Design review of a minibinder against a Thalassovita DUF2147 domain-containing protein

The starting design was a 63-residue minibinder that laid its N-terminal loop across the strands of a DUF2147 domain-containing protein from Thalassovita, with two helices resting alongside. All structures and binding outcomes described here were computed, and none was measured.

Target sequence: MFRSILFCAGLMGGAPALALANSALGTWMTEPDRKGQVAHVEARQCGDALCGQIVRTYDKTGNRVSTPNLGKQLFWDMKQVSPGVYQGTGWLPLQNATFQGNMKVKGDRMVVQGCIAFVCQSQTWRRVRVSS

Starting design: VAFNFDARSREEAEAIAARADRLRAERRRLRRRGEHSRELDRALEILAQVLERYLATHPEASP

The predicted pose of the binder on its target:
Amino acid sequence: MFRSILFCAGLMGGAPALALANSALGTWMTEPDRKGQVAHVEARQCGDALCGQIVRTYDKTGNRVSTPNLGKQLFWDMKQVSPGVYQGTGWLPLQNATFQGNMKVKGDRMVVQGCIAFVCQSQTWRRVRVSS
Amino acid sequence: VAFNFDARSREEAEAIAARADRLRAERRRLRRRGEHSRELDRALEILAQVLERYLATHPEASP
């Protein structure tokens, strides 16, 4: 009994489609903090997941500033669990603590949520074009 | 500057305070059973830091 059962499974797992489906890739602007500062966070492919790095920080008047967290990773191991939805690990600079992070991409916006002891807070980040 | 766990209103601060109270009660229950949770202790520490920062910037909200 020799039978070509099926090969449809191979057509569903194209690697190029997975790489293109990581729509969180790119640069994102955070919400302002208490001092009115915003950051640009660049999400990159890091192995089979995404990681995010703080690449620029601006004060409330829009001037570039240098902060101790510039250049540090803000999230990592972000894996897509459904279309546009990512789960991984995030870092809270003020608390120097990690948390389970969730990110959901909606066009030019990404909702970033972190939870500690069932207390959750979220921000909406906006996509930044590369020239900025 | 990045994503910070923060209380940005009186309502949020009160919710965080209420959650901290519930976690302290849970910690007491665990301790009565001879149990210990470093994760719970760390969570309580973080929530306390958030509330302290809120009160420092909103002194009229202090009890």
């Amino acid at each position: 009994m020799f039978r070509s059962i099926l090969f449809c499974a191979g057509l569903m797992g194209g690697a190029p489609a997975l790489a293109l489906a990581n729509s969180a890739l790119g640069t994102w602007m955070t919400e302002p903090d208490r001092k009115g500062q915003v950051a640009h966070v660049e999400a990159r492919q890091c192995g089979d997941a995404l990681c995010g790095q703080i690449v620029r920080t601006y004060d409330k008047t829009g001037n570039r500033v240098s902060t101790p967290n510039l250049g540090k990773q803000l999230f990592w191991d972000m894996k897509q669990v459904s279309p546009g939805v990512y789960q991984g690990t995030g870092w809270l600079p003020l608390q120097n603590a990690t948390f389970q992070g969730n990110m959901k991409v909606k066009g030019d916006r990404m909702v970033v949520q972190g939870c500690i002891a069932f207390v959750c807070q979220s921000q909406t980040w906006r996509r930044v074009r590369v020239s900025s | 500057v990045a994503f910070n766990f923060d209380a940005r209103s009186r309502e949020e601060a009160e919710a965080i305070a209420a959650r901290a109270d519930r976690l302290r009660a849970e910690r007491r229950r665990l301790r009565r059973r001879g149990e210990h949770s470093r994760e719970l202790d760390r969570a309580l520490e973080i929530l306390a830091q958030v509330l302290e920062r809120y009160l420092a910037t909103h002194p009229e909200a202090s009890p």

In the binder's loop, Phe3 and Phe5 lay against target Leu92 and Gly114, while Asp6 formed a salt bridge with target Arg34. The helices met the target around Ile116 to Val119. Below, target residues are always identified as such, and all others belong to the binder.

Candidate 1 combined p.Asp6Pro, p.Arg53Asp and p.Thr57Glu, and scored below the start, which remained the working design. It could not be placed reliably on the target. Proline has neither the charge that Asp6 offered target Arg34 nor a backbone NH, so it may have disrupted both the salt bridge and the backbone hydrogen bond to target Gln121.

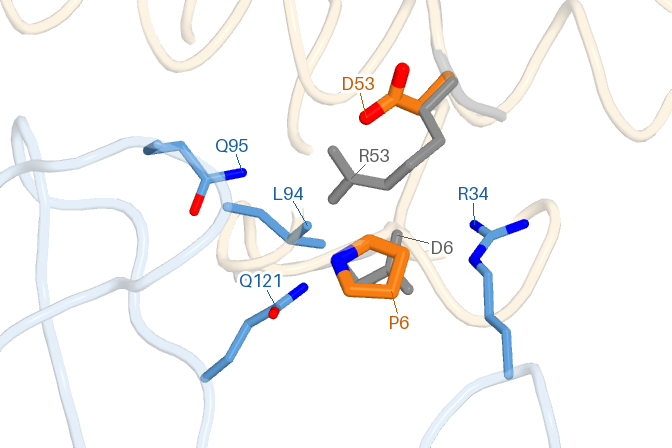
Mutations p.Arg53Asp and p.Asp6Pro are laid onto the earlier pose near target Arg34, Leu94 and Gln121, with old side chains gray, new ones orange and target residues blue. Only one of the repeated predictions is pictured each time, with dashes for its possible hydrogen bonds; the text follows the consensus of the predictions, so the two can differ.

Candidate 2, with p.Phe3Leu and p.Tyr54Phe, was predicted to be neutral and was not kept. Phe3 had rested against target Leu92 and Phe99, whereas Tyr54 only grazed target Arg34. Leucine might preserve some of that hydrophobic contact, but the new pose was too uncertain to tell.

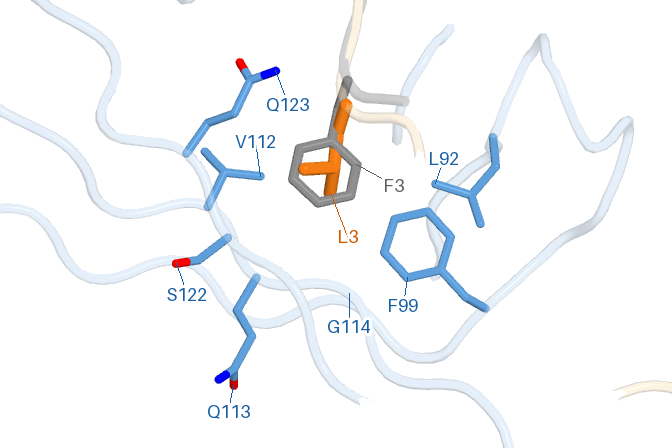
Mutation p.Phe3Leu is shown among target Leu92, Phe99 and Val112.

Candidate 3 introduced p.Asp6Glu and p.Ala43Gln, scored above the start and became the working design. Glu6 kept the salt bridge to target Arg34 and the backbone bond to target Gln121, while Gln43 reached beyond target Ile116 to Ala117. Arg42 also gained a hydrogen bond to the backbone of target Thr98. The wider helix contact may have outweighed losses that included Arg8's salt bridge with target Glu31.

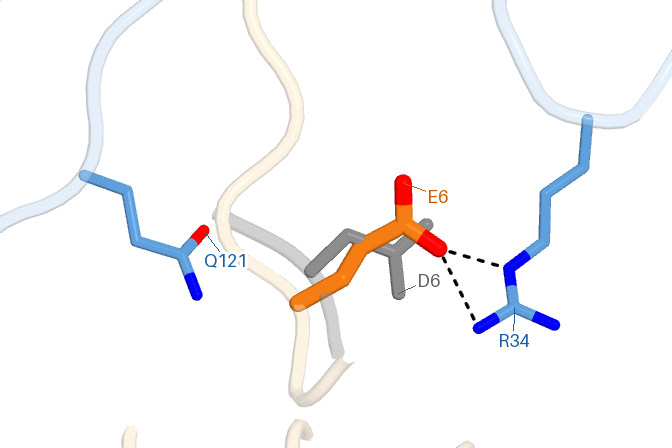
Mutation p.Asp6Glu is shown beside target Arg34 and Gln121.

Candidate 4 added p.Arg19Glu and p.Val50Ile and was more likely to bind, by the model, so both were carried forward. Like the arginine, Glu19 lay along target Ala117 to Val119, but its hydrogen bond moved from the backbone of target Ala117 to that of Phe118. Ile50 still only brushed target Gln95. The benefit may have been indirect, since Arg22 now met target Phe118 and Leu47 met target Ile116.

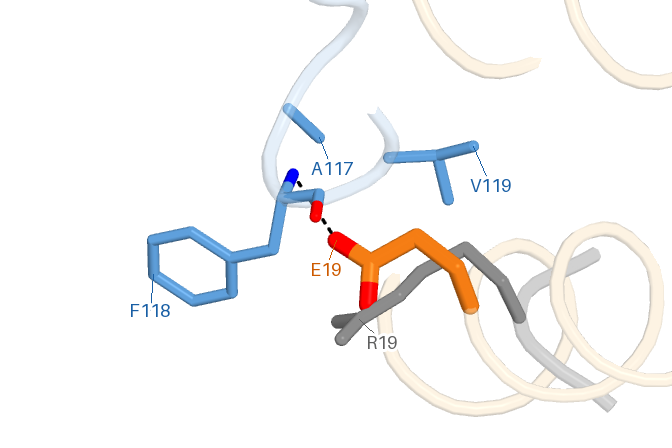
Mutation p.Arg19Glu appears with target Ala117, Phe118 and Val119.

Candidate 5, carrying p.Ala15Tyr, p.Gln43Val and p.Ile46Val, scored far below the working design. Tyr15 gained a hydrogen bond to the backbone of target Phe118, but Glu19 lost its own, and positions 19, 23 and 43 all let go of target Ala117. Valine is short and favors helices poorly, which could have loosened the fit around this target loop.

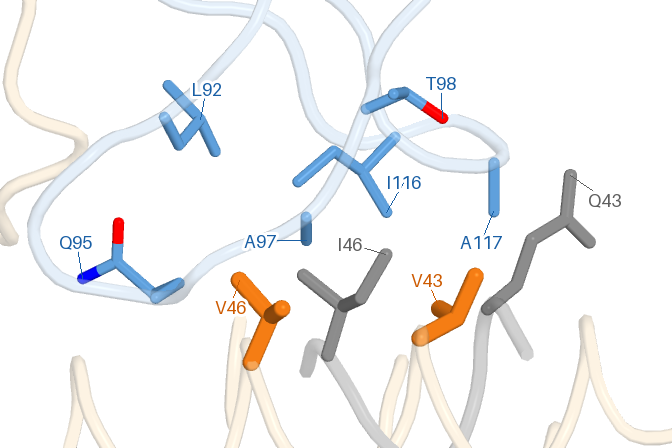
Mutations p.Ile46Val and p.Gln43Val are drawn near target Gln95, Ala97, Ile116 and Ala117.

In candidate 6, p.Val1Ile, p.Glu6Arg and p.Ile16Leu were together predicted to be strongly deleterious. Arg6 put a positive charge beside target Arg34, replacing attraction with likely repulsion. Ile1 also left the site that valine had occupied at target Asp33, Gln37 and Val38, while Leu16 stayed on target Val119.

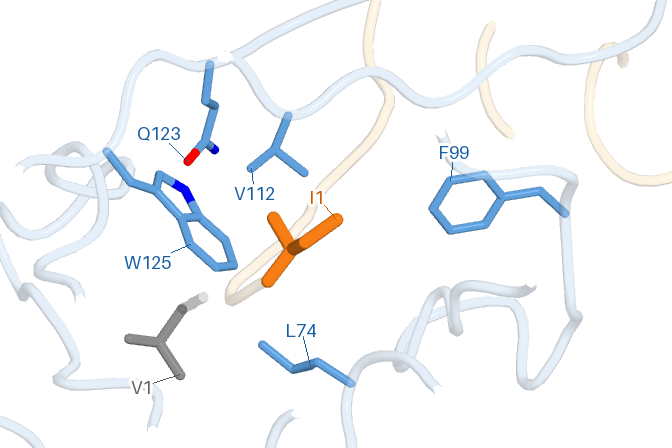
Mutation p.Val1Ile is shown near target Leu74, Phe99 and Gln123, with the old binder laid onto the new pose.

Candidate 7 paired p.Glu6His with p.Leu23Met and was expected to be a much weaker binder. Met23 retained the contact with target Ala117, and His6 retained the backbone bond to target Gln121. The salt bridge to target Arg34 disappeared, suggesting that losing the acid was costly even with a largely uncharged replacement.

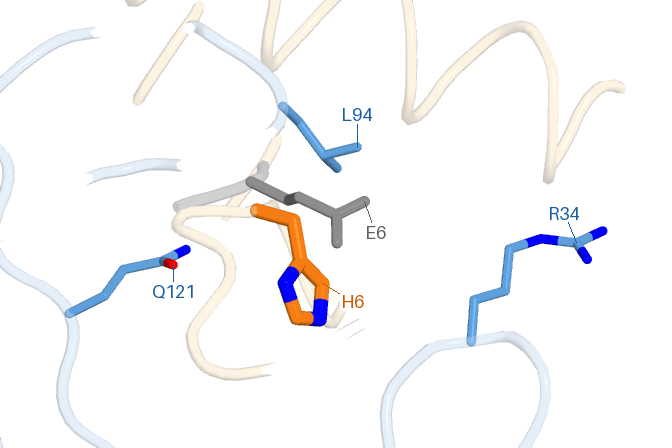
Mutation p.Glu6His appears beside target Arg34, Leu94 and Gln121.

Candidate 8, with p.Phe5Met and p.Gln43Ala, was inferior by the score. Met5 held on to target Leu92, Ile116 and Val119 but no longer reached target Gly114, Cys115 or Cys120. Ala43 scarcely met target Ile116 and Ala117. Both smaller side chains covered less of the target, and either could have been responsible.

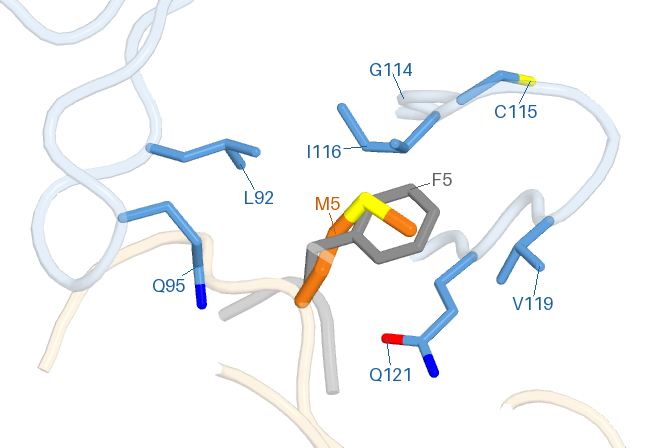
Mutation p.Phe5Met is shown among target Leu92, Gly114, Cys115 and Ile116.

Candidate 9 brought p.Glu6Asn, p.Gln43Trp and p.Leu47Ile, and the model judged it far less likely to bind. Uncharged Asn6 gave up the salt bridge to target Arg34, and Ile47 lost leucine's contact with target Ile116. Trp43 touched the same residues as glutamine had, making the other mutations the likelier causes.

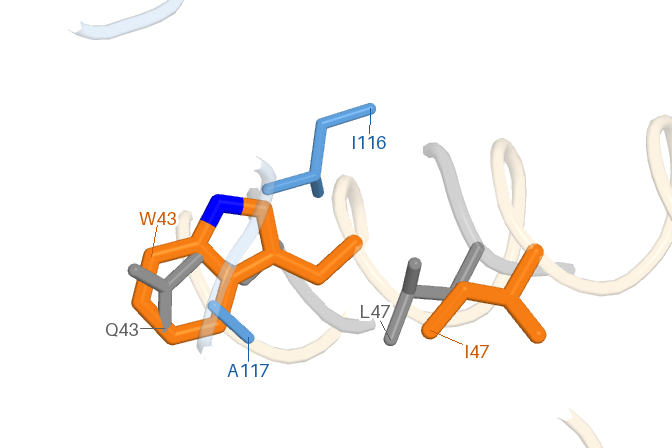
Mutations p.Gln43Trp and p.Leu47Ile are drawn with target Ile116 and Ala117.

Candidate 10 combined p.Glu19Phe, p.Leu23Tyr and p.Arg53Met and scored far below the working design. Previously, Glu19 and Leu23 had bordered target Ala117, and Arg53 had leaned on target Leu94. The aromatic rings may have crowded the target loop, but no dependable pose emerged to support that explanation.

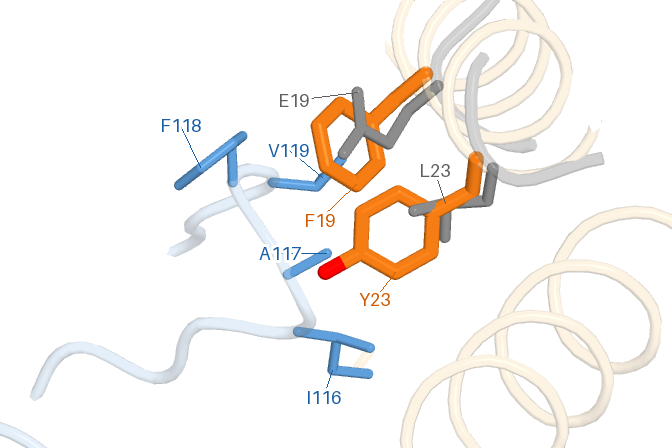
Mutations p.Glu19Phe and p.Leu23Tyr are shown near target Ile116 to Val119.

Candidate 11, with p.Ala2Gly and p.Ile16Val, was superior by the score and became the working design. Both residues made lighter contact than before, Gly2 with target Leu74 and Gln123, and Val16 with target Val119. However, Val1 gained a backbone hydrogen bond to target Asn69, Phe5 gained one to target Gln95, and Phe3 reached target Gln113. Glycine's flexibility may have let its neighbors settle more closely.

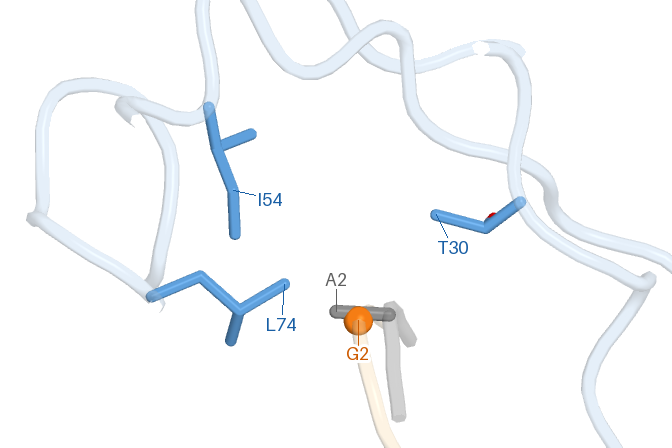
Mutation p.Ala2Gly appears with target Thr30, Ile54 and Leu74.

Candidate 12 carried p.Phe3Tyr and p.Glu12Leu and was expected to be a weaker binder. Tyr3 kept much of the ring's packing and added hydrogen bonds to the backbone of target Gly114 and Gln121, while Leu12 lost glutamate's hydrogen bond to target Gln121. That loss, or the cost of burying a hydroxyl, may have exceeded the gain.

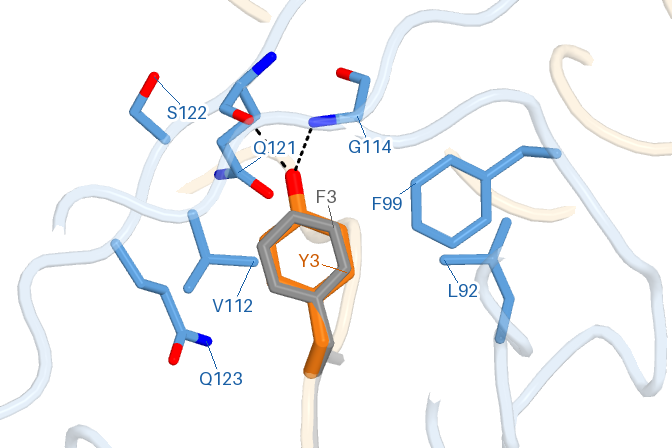
Mutation p.Phe3Tyr is shown among target Leu92, Phe99, Gly114 and Gln121.

Candidate 13, with p.Asp21Arg and p.Leu55Tyr, scored about level with the working design and was not adopted. Neither helix position made lasting contact with the target before or after, which probably explains why such large chemical changes mattered so little.

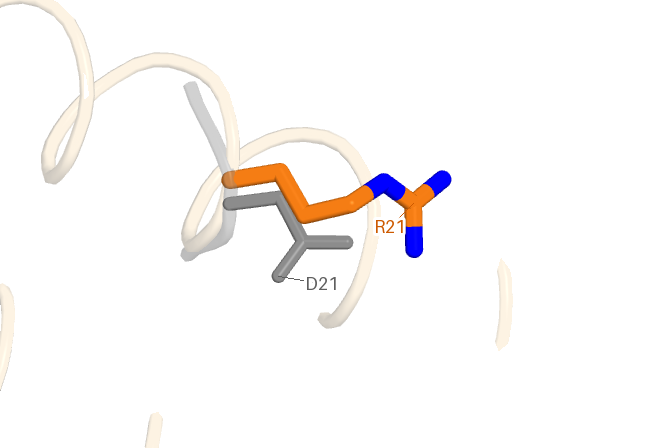
Mutation p.Asp21Arg is shown with no target residue close enough to draw.

In candidate 14, p.Phe5Glu and p.Leu47Trp were predicted to be highly deleterious as a pair. Phe5 and Leu47 had both covered target Ile116 and Val119. A charge would suit that hydrophobic patch poorly, and tryptophan might be too bulky, although the pose was too uncertain to confirm either idea.

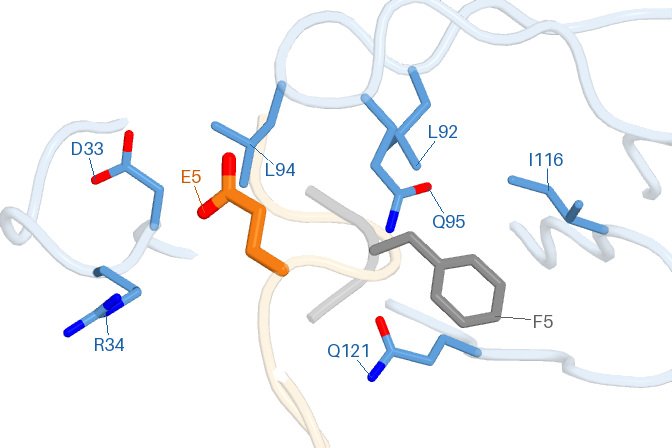
Mutation p.Phe5Glu is drawn near target Arg34, Leu92, Leu94 and Ile116.

Candidate 15 joined p.Phe5Met to p.Thr57Glu and was predicted to be neutral, leaving the working design unchanged. This time Met5 preserved phenylalanine's contacts, including the backbone bond to target Gln95, suggesting that a flexible hydrophobic residue could serve here. Glu57 formed a salt bridge with target Arg34, which threonine had only skimmed, and this may have offset a cost elsewhere.

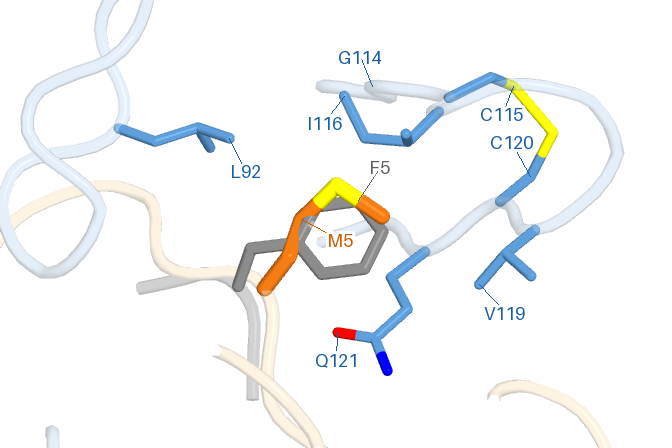
Mutation p.Phe5Met appears among target Leu92, Ile116, Val119 and Cys120.

Candidate 16, with p.Phe5Tyr, p.Glu6Asp and p.Arg22Val, was far inferior by the score. Tyr5 added hydrogen bonds to the backbone of target Val119 and Cys120, but Asp6 lost the salt bridge to target Arg34, and Val22 fell short of target Phe118. Aspartate had made that bridge in the starting design, so its shorter reach may have mattered only in this altered setting.

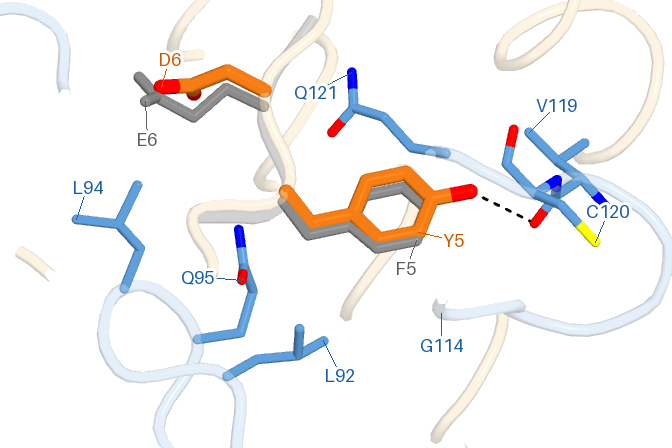
Mutations p.Phe5Tyr and p.Glu6Asp are shown with target Leu94, Val119, Cys120 and Gln121.

Candidate 17 combined p.Glu45Arg, p.Ile46Ala and p.Thr57Glu, was expected to be a stronger binder, and became the working design. Glu57 again paired with target Arg34, while position 45 stayed clear of the target. Ala46 traded target Ala97 for Phe99, Gln49 gained hydrogen bonds to target Gln95 and the backbone of target Leu94, and Ile50 settled against target Gln95. The smaller alanine may have let the helix approach, though no mutation was tested alone.

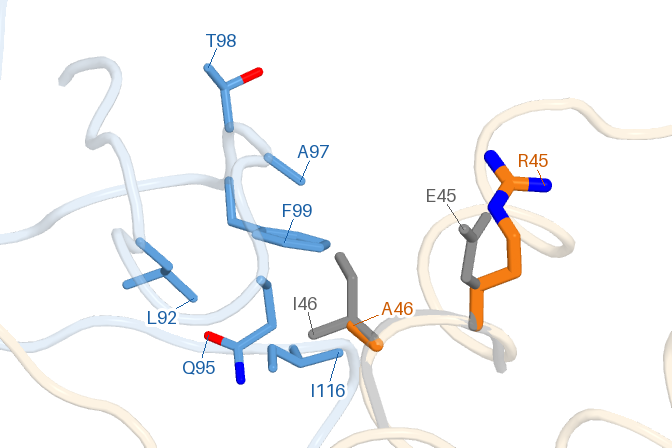
Mutations p.Ile46Ala and p.Glu45Arg are drawn near target Gln95, Ala97, Phe99 and Ile116.

Candidate 18, carrying p.Val1Tyr and p.Phe3Tyr, was much less likely to bind, by the model. Tyr1 shifted from target Gln37 and Val38 toward target Ile54 and Thr57. Tyr3 again bonded to the target backbone but lost contact with target Val112, Gln113 and Ser122, and Ala46 parted from target Phe99. The added polar bonds apparently did not repay the disturbed packing.

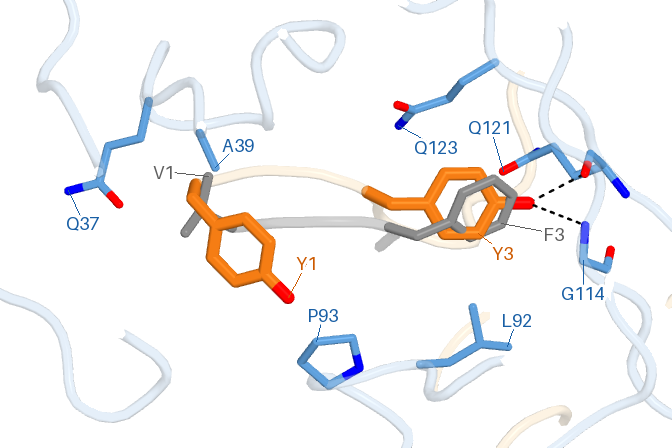
Mutations p.Val1Tyr and p.Phe3Tyr appear with target Gln37, Ala39, Leu92 and Gly114.

Candidate 19 paired p.Val1Leu with p.Phe3Glu and scored far below the working design. Leu1 abandoned target Gln37 to Ala39, and Glu3 left the pocket at target Leu92 and Val112 to hydrogen-bond with target Asn69. The cost of burying a charge may have displaced the tip of the binder's loop.

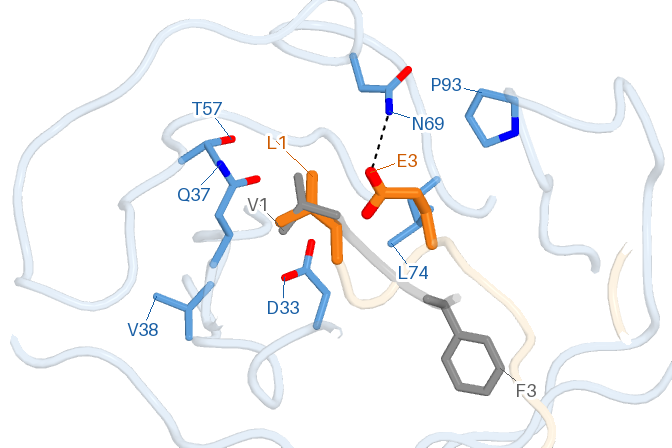
Mutations p.Phe3Glu and p.Val1Leu are shown near target Gln37, Asn69, Leu74 and Pro93.

Candidate 17 was the best design overall, scoring far above the start with a confidently predicted interface. It carried p.Ala2Gly, p.Asp6Glu, p.Ile16Val, p.Arg19Glu, p.Ala43Gln, p.Glu45Arg, p.Ile46Ala, p.Val50Ile and p.Thr57Glu.

Final design: VGFNFEARSREEAEAVAAEADRLRAERRRLRRRGEHSRELDRQLRALAQILERYLAEHPEASP

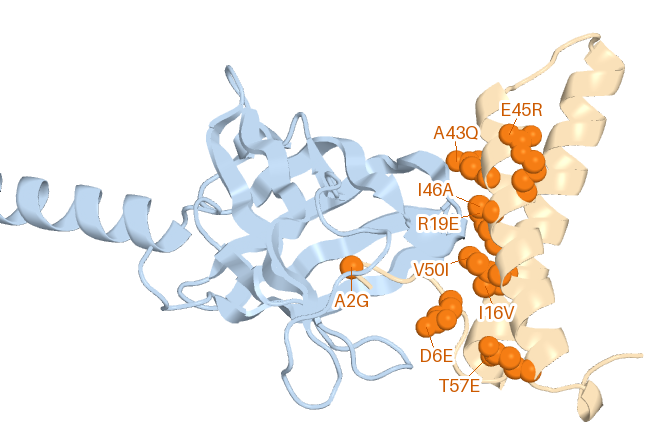
The whole final complex is shown with the target pale blue, the binder pale orange and the side chains that differ from the start as orange spheres.

Because mutations always came in groups, preferences at single positions remain inferences. The predictions favored an interface carried by the binder's N-terminal loop, with backbone hydrogen bonds to the target, a compact Val1 and a flexible Gly2. They favored Phe3 against target Leu92 and Val112, and Phe5 against target Ile116 and Val119, where methionine was tolerated in one setting. Target Arg34 was best met by acids, chiefly Glu6, with Glu57 as a possible reinforcement. On the helices, the favored arrangement placed Glu19, Arg22, Leu23, Gln43 and Leu47 around target Ile116 to Val119, with a small Ala46, a polar Gln49 and a hydrophobic Ile50 near target Gln95.

The predictions argued against acids at positions 3 and 5, neutral or positive residues at position 6, larger residues at position 1, and helix changes that gave up target Ala117 or Phe118. Candidates with tyrosine at position 3 or 5 also scored lower despite added hydrogen bonds, leaving nonpolar side chains as the favored choice at both anchors.